Our target is HPr, a small phosphocarrier protein, here from Halobacteria. The site is a stretch of beta sheet beside a helix, where valines lie among mostly acidic side chains.

The target's sequence is: MAAKSATVVVEHETGLHARPASMFVQTASKFETDISVRKAGGETEVDAKSSIAVLSLGVGPDEEIVITADGNDGEQAVERLVELVRNDFDLDT

We start from this 125-residue nanobody: QVQLVESGGGLVQAGGSLRLACIASGRTFRVLEMAWFRQAPGKEREFVAAIILRDGSAYYGESVKGRFTISRDNAKNTVYLQMNRLKPEDTAVYFCAASTVIFWEPGNERWYRFWGQGTQVTVSS

Predicted structure:
Amino acid sequence: MAAKSATVVVEHETGLHARPASMFVQTASKFETDISVRKAGGETEVDAKSSIAVLSLGVGPDEEIVITADGNDGEQAVERLVELVRNDFDLDT
Amino acid sequence: QVQLVESGGGLVQAGGSLRLACIASGRTFRVLEMAWFRQAPGKEREFVAAIILRDGSAYYGESVKGRFTISRDNAKNTVYLQMNRLKPEDTAVYFCAASTVIFWEPGNERWYRFWGQGTQVTVSS
């Protein structure tokens, strides 16, 4: 299966830090597939399941991120993380 | 926070052409992709075309490929749908849609958070 990617804007006022980062990592960790994330304008791609790596990415408010996953559940993983991000981390899961 | 207004719909004879426009306003800097969908009476909404605003990459539904062209003018926050060789089966309400997300493929209507009110296109025999 080819990897699936999506680009989404992080609108949350803290960017991808603090509680948003924690929710992102926890959500990513629910999937067995490998998931990576990077800033749209950057080349550094990190493990979406690592809190330290995600925080080190330094995503601020209104910045774009690219989420990539592969494997059979990659589509579900990308879609779930995108929904979390674009709903400003207010989702119930 | 993003408003979409369609224009250019109307009545046209089979074989004819129409050009639809969709003007976006509001917080448009967050919009990454725009698309056209259509819905004929008694049918489910169907993907027509999508365009990635940054690079102009365009995607088409199978029923319109080769006949319709999507384009954009980022300076005017406007996306166009040029519809050529129109057929009666193209009769529908055409909706403009926008997303703050670029998914691995376009066409699932739930990808698009913002929608216009639609413009009627009627193609007579």

Numbering runs sequentially along each chain, without an antibody scheme. The target's strand from Lys4 to Val9 leads to Glu11 in a loop, with Asp62 and Glu64 nearby, while the helix presents residues from Glu75 to Arg86. Every structure here is a computed model, and every binding outcome is a prediction rather than a measurement. Each variant is built on the best design so far, the incumbent.

We begin with R54K and I102P. The binder's Arg54, in CDR2, forms a salt bridge with target Glu64, while its Ile102, in CDR3, rests against target Thr7 and hydrogen-bonds to it backbone to backbone. Under these swaps, predicted affinity goes down sharply, and no reliable complex emerges. Proline lacks an amide hydrogen and could spoil the backbone pairing, though the shorter lysine may share the blame.

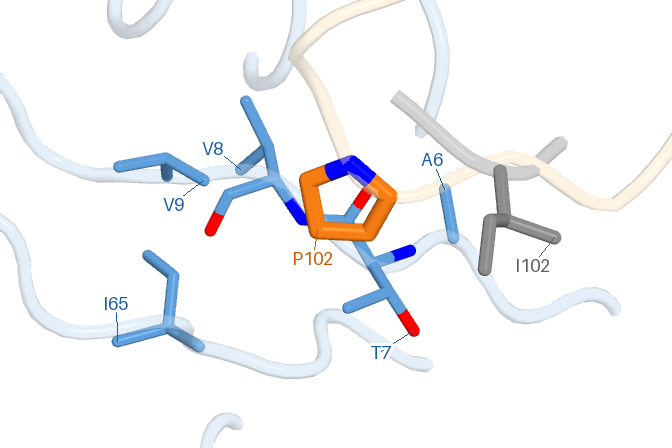
I102P is overlaid on the earlier pose near target Thr7, with the old side chain gray, the new one orange and target residues blue. Only one of the repeated predictions is pictured each time, with dashes for its possible hydrogen bonds; the text follows the consensus of the predictions, so the two can differ.

Next, the binder is changed by V101R and F103L. Its Val101 touches target Val8 and Val82, and its Phe103 touches target Ala6, Glu79 and Val82. What follows for predicted binding is severe impairment. The binder cannot be placed with confidence. A long, charged arginine probably fits poorly between valines, but we cannot separate that from losing the aromatic ring.

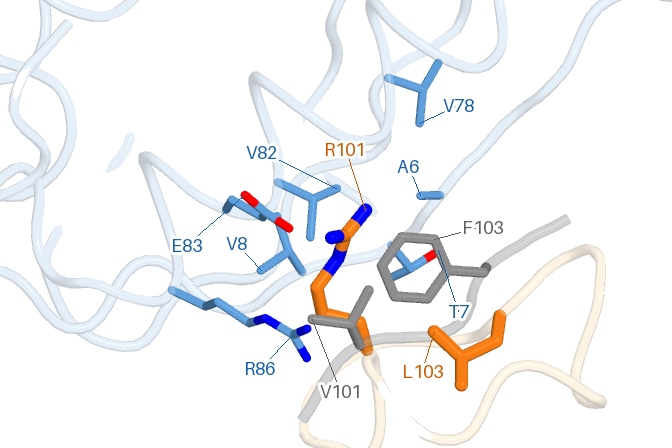
V101R and F103L are overlaid on the earlier pose, near target Ala6, Val8 and Val82.

Now take W104F. The binder's Trp104 lies against target Lys4, Glu75 and Val78, and pairs its backbone with target Ser5. Provided this swap is present, the binder's hold is expected to loosen. The new contacts are uncertain, but the smaller ring may be unable to span strand and helix.

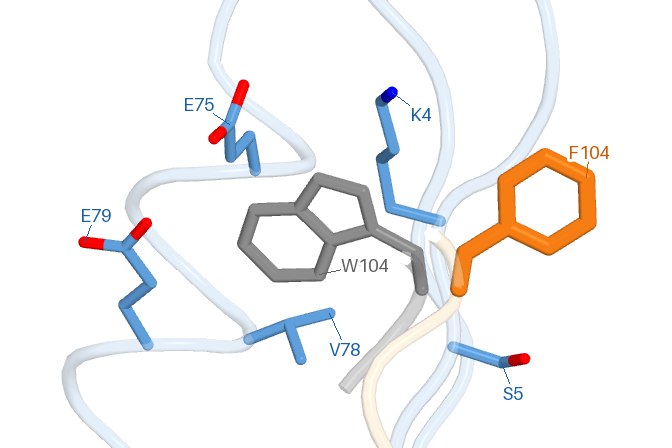
W104F is shown with target Lys4, Ser5, Glu75 and Val78.

In CDR1, L32V shortens a leucine that touches target Val9 and Glu64. Benchmarked against the incumbent, this variant ranks lower for predicted binding. It finds no dependable pose; perhaps valine falls short of the surface that leucine reaches.

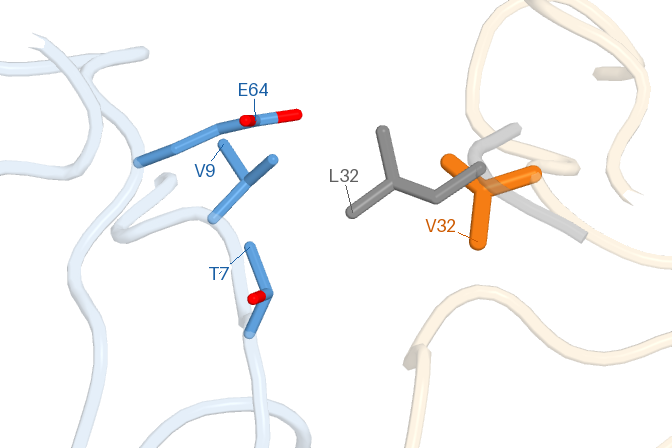
L32V appears beside target Thr7, Val9 and Glu64.

W111M replaces a CDR3 tryptophan that leans on target Glu79 and makes a backbone hydrogen bond to target Arg86. After this swap, predicted affinity is lower. The docking is unresolved, but a flexible methionine plausibly covers the helix less well than a broad ring.

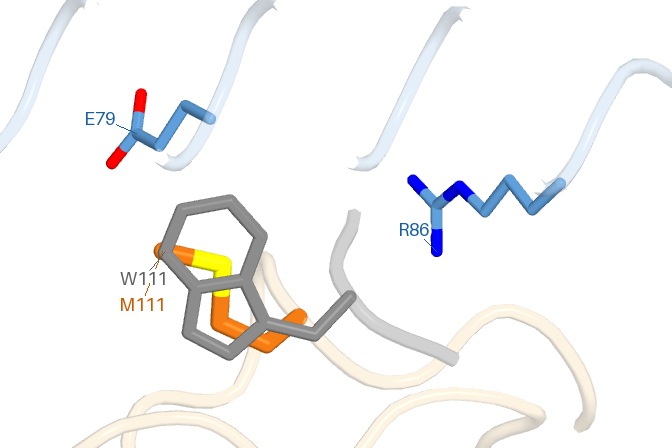
W111M is drawn with target Glu79 and Arg86.

Nearby, R113Q replaces an arginine that touches target Arg86 and hydrogen-bonds to its backbone, despite their like charges. Under R113Q, predicted affinity holds roughly steady, so the starting design remains the incumbent. Glutamine only grazes Arg86, and the binder's Arg110 and Trp111 lose their backbone hydrogen bonds to it. Relief from repulsion may offset the lost contacts.

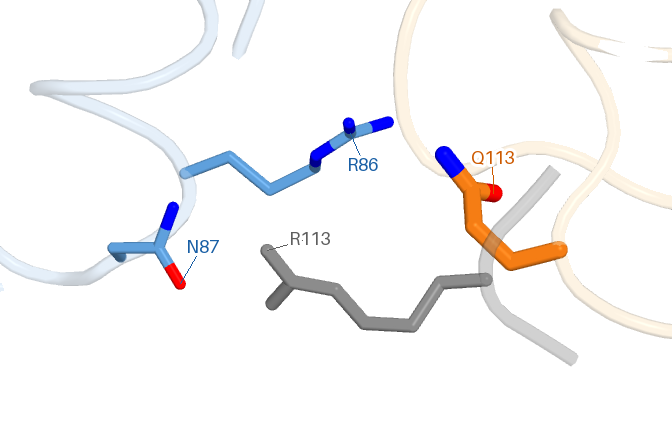
R113Q is shown near target Arg86 and Asn87.

Back in CDR1, the binder is changed by R30T. Its Arg30 lies against target Glu11 and forms salt bridges with both Glu11 and Asp62. What follows is an enhancement of predicted binding, and this variant becomes the incumbent. Threonine merely brushes target Val9, Glu11 and Asp62, but the binder's Arg27 now bridges to Asp62. Its Trp104 also gains contact with target Ser5, while its Trp111 loses the hydrogen bond to target Arg86. Removing one arginine may let a better-placed one take over.

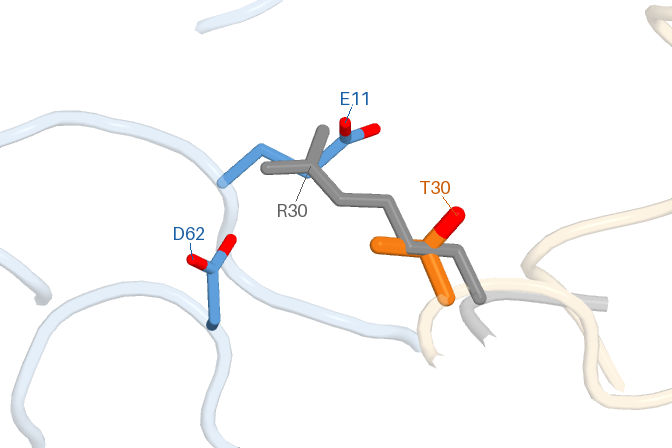
R30T appears with target Glu11 and Asp62.

R27H then alters the arginine that now pairs with target Asp62. With histidine present, the modelled hold loosens. The new residue makes no lasting target contact, probably because it is shorter and mostly uncharged.

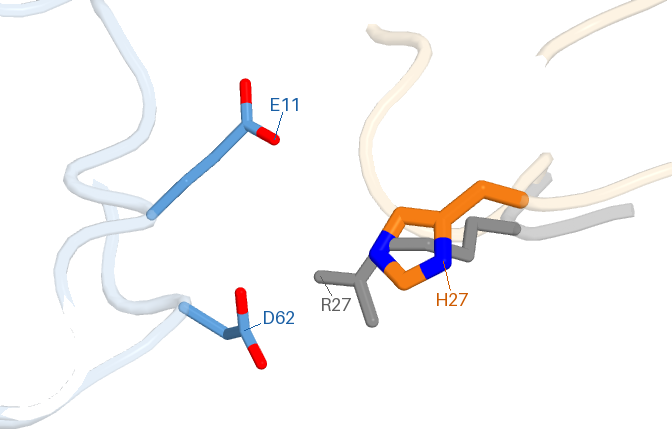
R27H is drawn near target Glu11 and Asp62.

F29S and T30L come together. The binder's Phe29 rests on target Asp62, while its Thr30 skims target Val9, Glu11 and Asp62. Benchmarked against the incumbent, this variant ranks higher for predicted binding, and both swaps carry forward. Serine has no steady contact, and leucine settles against Glu11. The binder's Trp104 stops leaning on target Ser5, and its Arg113 loses the bond to the backbone of target Arg86. Leucine may usefully cover the carbon portion of the glutamate, but either swap could be responsible.

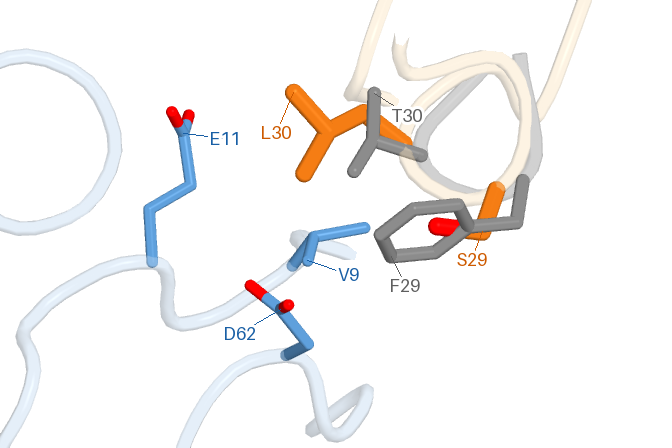
F29S and T30L are shown with target Val9, Glu11 and Asp62.

In this incumbent, the binder's Arg113 forms a salt bridge with target Glu11, and R113E reverses its charge. After the swap, predicted affinity is much lower. Glutamate bridges to target Arg86 instead, and the binder's Arg27 shifts from target Asp62 to Glu11. Although the binder's Trp104 gains contacts, its Thr100 loses backbone pairing with target Val9, and its Phe103 leaves target Ala6. The new bridge apparently cannot pay for this rearrangement on an acidic surface.

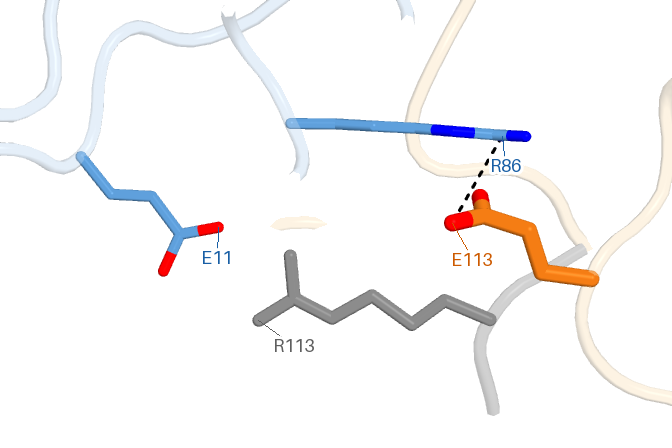
R113E appears with target Glu11 and Arg86.

Now consider L32P with V101Q. The binder's Leu32 touches target Thr7, Val9 and Glu64, and its Val101 sits against target Val8 and Val82. Under this pair, computed affinity falls steeply, with no trustworthy pose to inspect. Proline may distort CDR1, and glutamine brings a polar group to a greasy spot; either could do the damage.

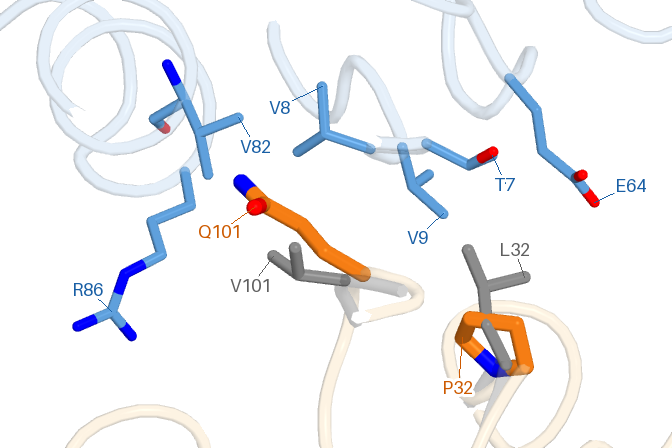
L32P and V101Q are overlaid on the earlier pose, near target Val8, Val9, Glu64 and Val82.

The binder is next changed by R110G. Its Arg110 forms salt bridges with target Glu79 and Glu83, plus a backbone hydrogen bond to target Arg86. What follows is a large predicted impairment. Glycine hardly reaches Arg86. Among other shifts, the binder's Trp111 leaves target Val82 and its Thr100 unpairs from target Val9. Glycine both strips away the side chain and likely makes the loop floppier.

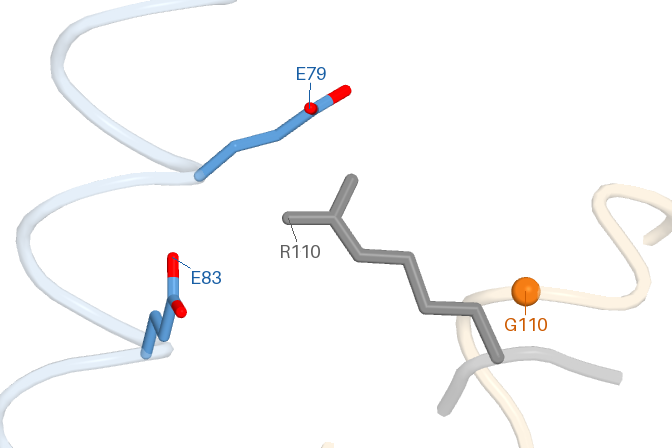
R110G is shown beside target Glu79 and Glu83.

R113N puts a short, neutral side chain in place of the arginine that bridges to target Glu11. Provided asparagine is there, the hold is predicted to loosen. It makes only glancing contact with target Arg86. Losing the bridge could explain why this swap costs something when glutamine did not: in that earlier design, there was no such bridge to lose.

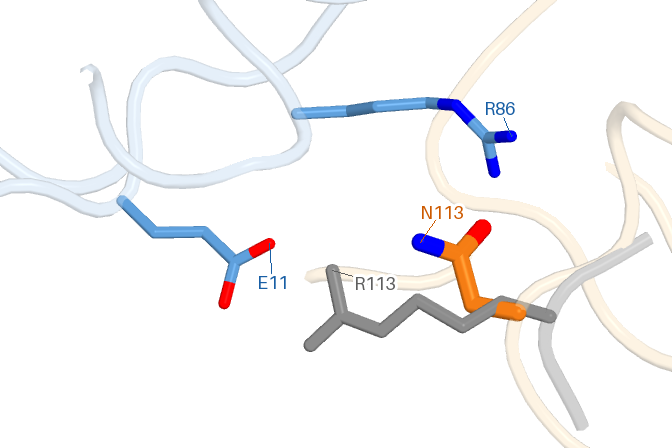
R113N is drawn with target Glu11 and Arg86.

R110F sets an aromatic ring where arginine pairs with target Glu79 and Glu83. Benchmarked against the incumbent, it ranks about equally for predicted binding, and we keep arginine. Phenylalanine lies against Glu83 and preserves the backbone bond to target Arg86. The binder's Val101 and Trp104 gain contacts while its Phe103 loses some. Set beside glycine, this suggests that bulk and backbone shape can stand in for charge here.

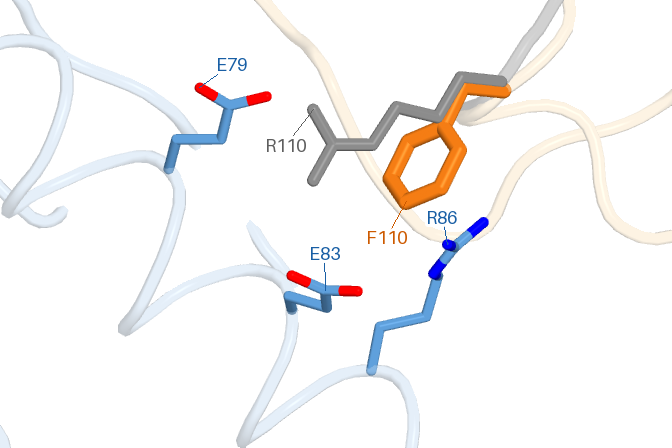
R110F appears with target Glu79, Glu83 and Arg86.

P106I changes a CDR3 proline that has no stable contact with the target. After this swap, predicted affinity is higher, giving us a new incumbent. Isoleucine has no stable contact either. Elsewhere, the binder's Leu32, Val101 and Trp104 pick up target Val8, Arg86 and Ser5, respectively, while its Phe103 lets go of target Val82. The effect seems indirect, perhaps from the loop resettling without proline's constraint.

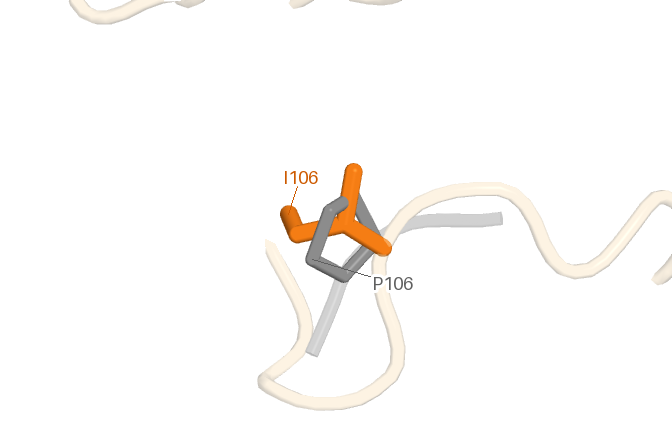
P106I is shown with no target residue close enough to draw.

I102S and W111D are made together. The binder's Ile102 meets target Thr7 through side chain and backbone, and its Trp111 now covers target Glu79, Val82, Glu83 and Arg86. Under these swaps, predicted affinity goes down. Serine keeps only the backbone bond, aspartate scarcely meets Arg86, and the binder's Arg110 loses its bridge to Glu79. Lost packing and an acid facing acids are both plausible causes, and we cannot apportion them.

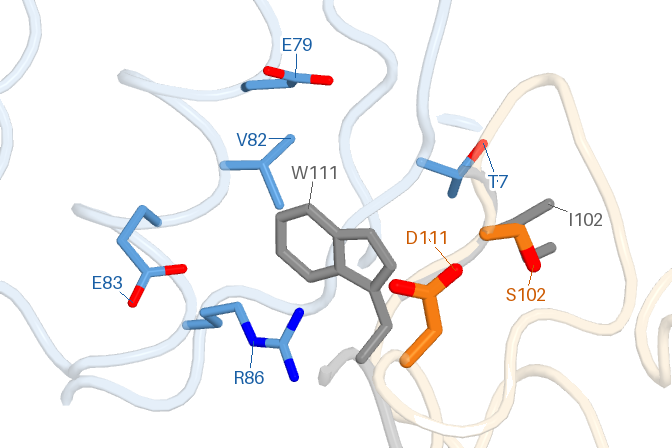
I102S and W111D are drawn with target Thr7, Glu79, Val82, Glu83 and Arg86.

The binder is changed by W104N, replacing the ring that lies across target Lys4, Ser5, Glu75 and Val78. What follows for predicted binding is a heavy loss. Asparagine hydrogen-bonds to the backbone of target Ala3 and pairs its own backbone with Ser5, but the ring's packing is gone, and the binder's Glu105 comes close to the like-charged target Glu75. As with phenylalanine, the smaller side chain seems unable to replace tryptophan's broad surface.

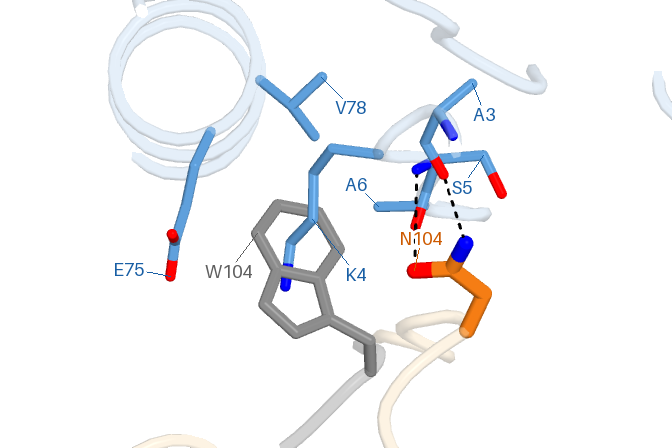
W104N appears among target Ala3, Lys4, Ser5, Glu75 and Val78.

The best design overall therefore carries F29S, R30L and P106I. It is predicted to bind far better than the start, and its interface is modelled with confidence.

Its sequence is: QVQLVESGGGLVQAGGSLRLACIASGRTSLVLEMAWFRQAPGKEREFVAAIILRDGSAYYGESVKGRFTISRDNAKNTVYLQMNRLKPEDTAVYFCAASTVIFWEIGNERWYRFWGQGTQVTVSS

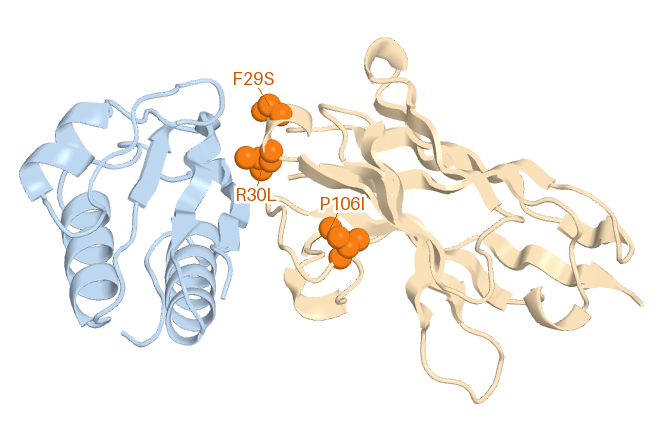
The whole final complex shows the target in pale blue and the binder in pale orange, with side chains that differ from the start as orange spheres.

So what does this target want? The predictions favor a CDR3 that pairs with the exposed strand, the backbones of binder Thr100 and Ile102 meeting target Val9 and Thr7. Between strand and helix, they favor keeping the binder's hydrophobic Val101 and Phe103, though these were changed only in pairs. Single swaps support broad tryptophan rings at binder positions 104 and 111, and leucine's reach at 32.

Around that core, the favored design sets binder Arg27, Arg54 and Arg113 against target Asp62, Glu64 and Glu11, with the evidence clearest for 27 and 113. Binder position 110 takes a large side chain, either arginine or phenylalanine. Position 30 does better without its arginine, best as leucine alongside Ser29, and 106 prefers isoleucine to proline. The predictions argue against shrinking the tryptophans, glycine at 110 and an acid at 113, and, more tentatively, against proline at 32 or 102 and polar side chains at 101.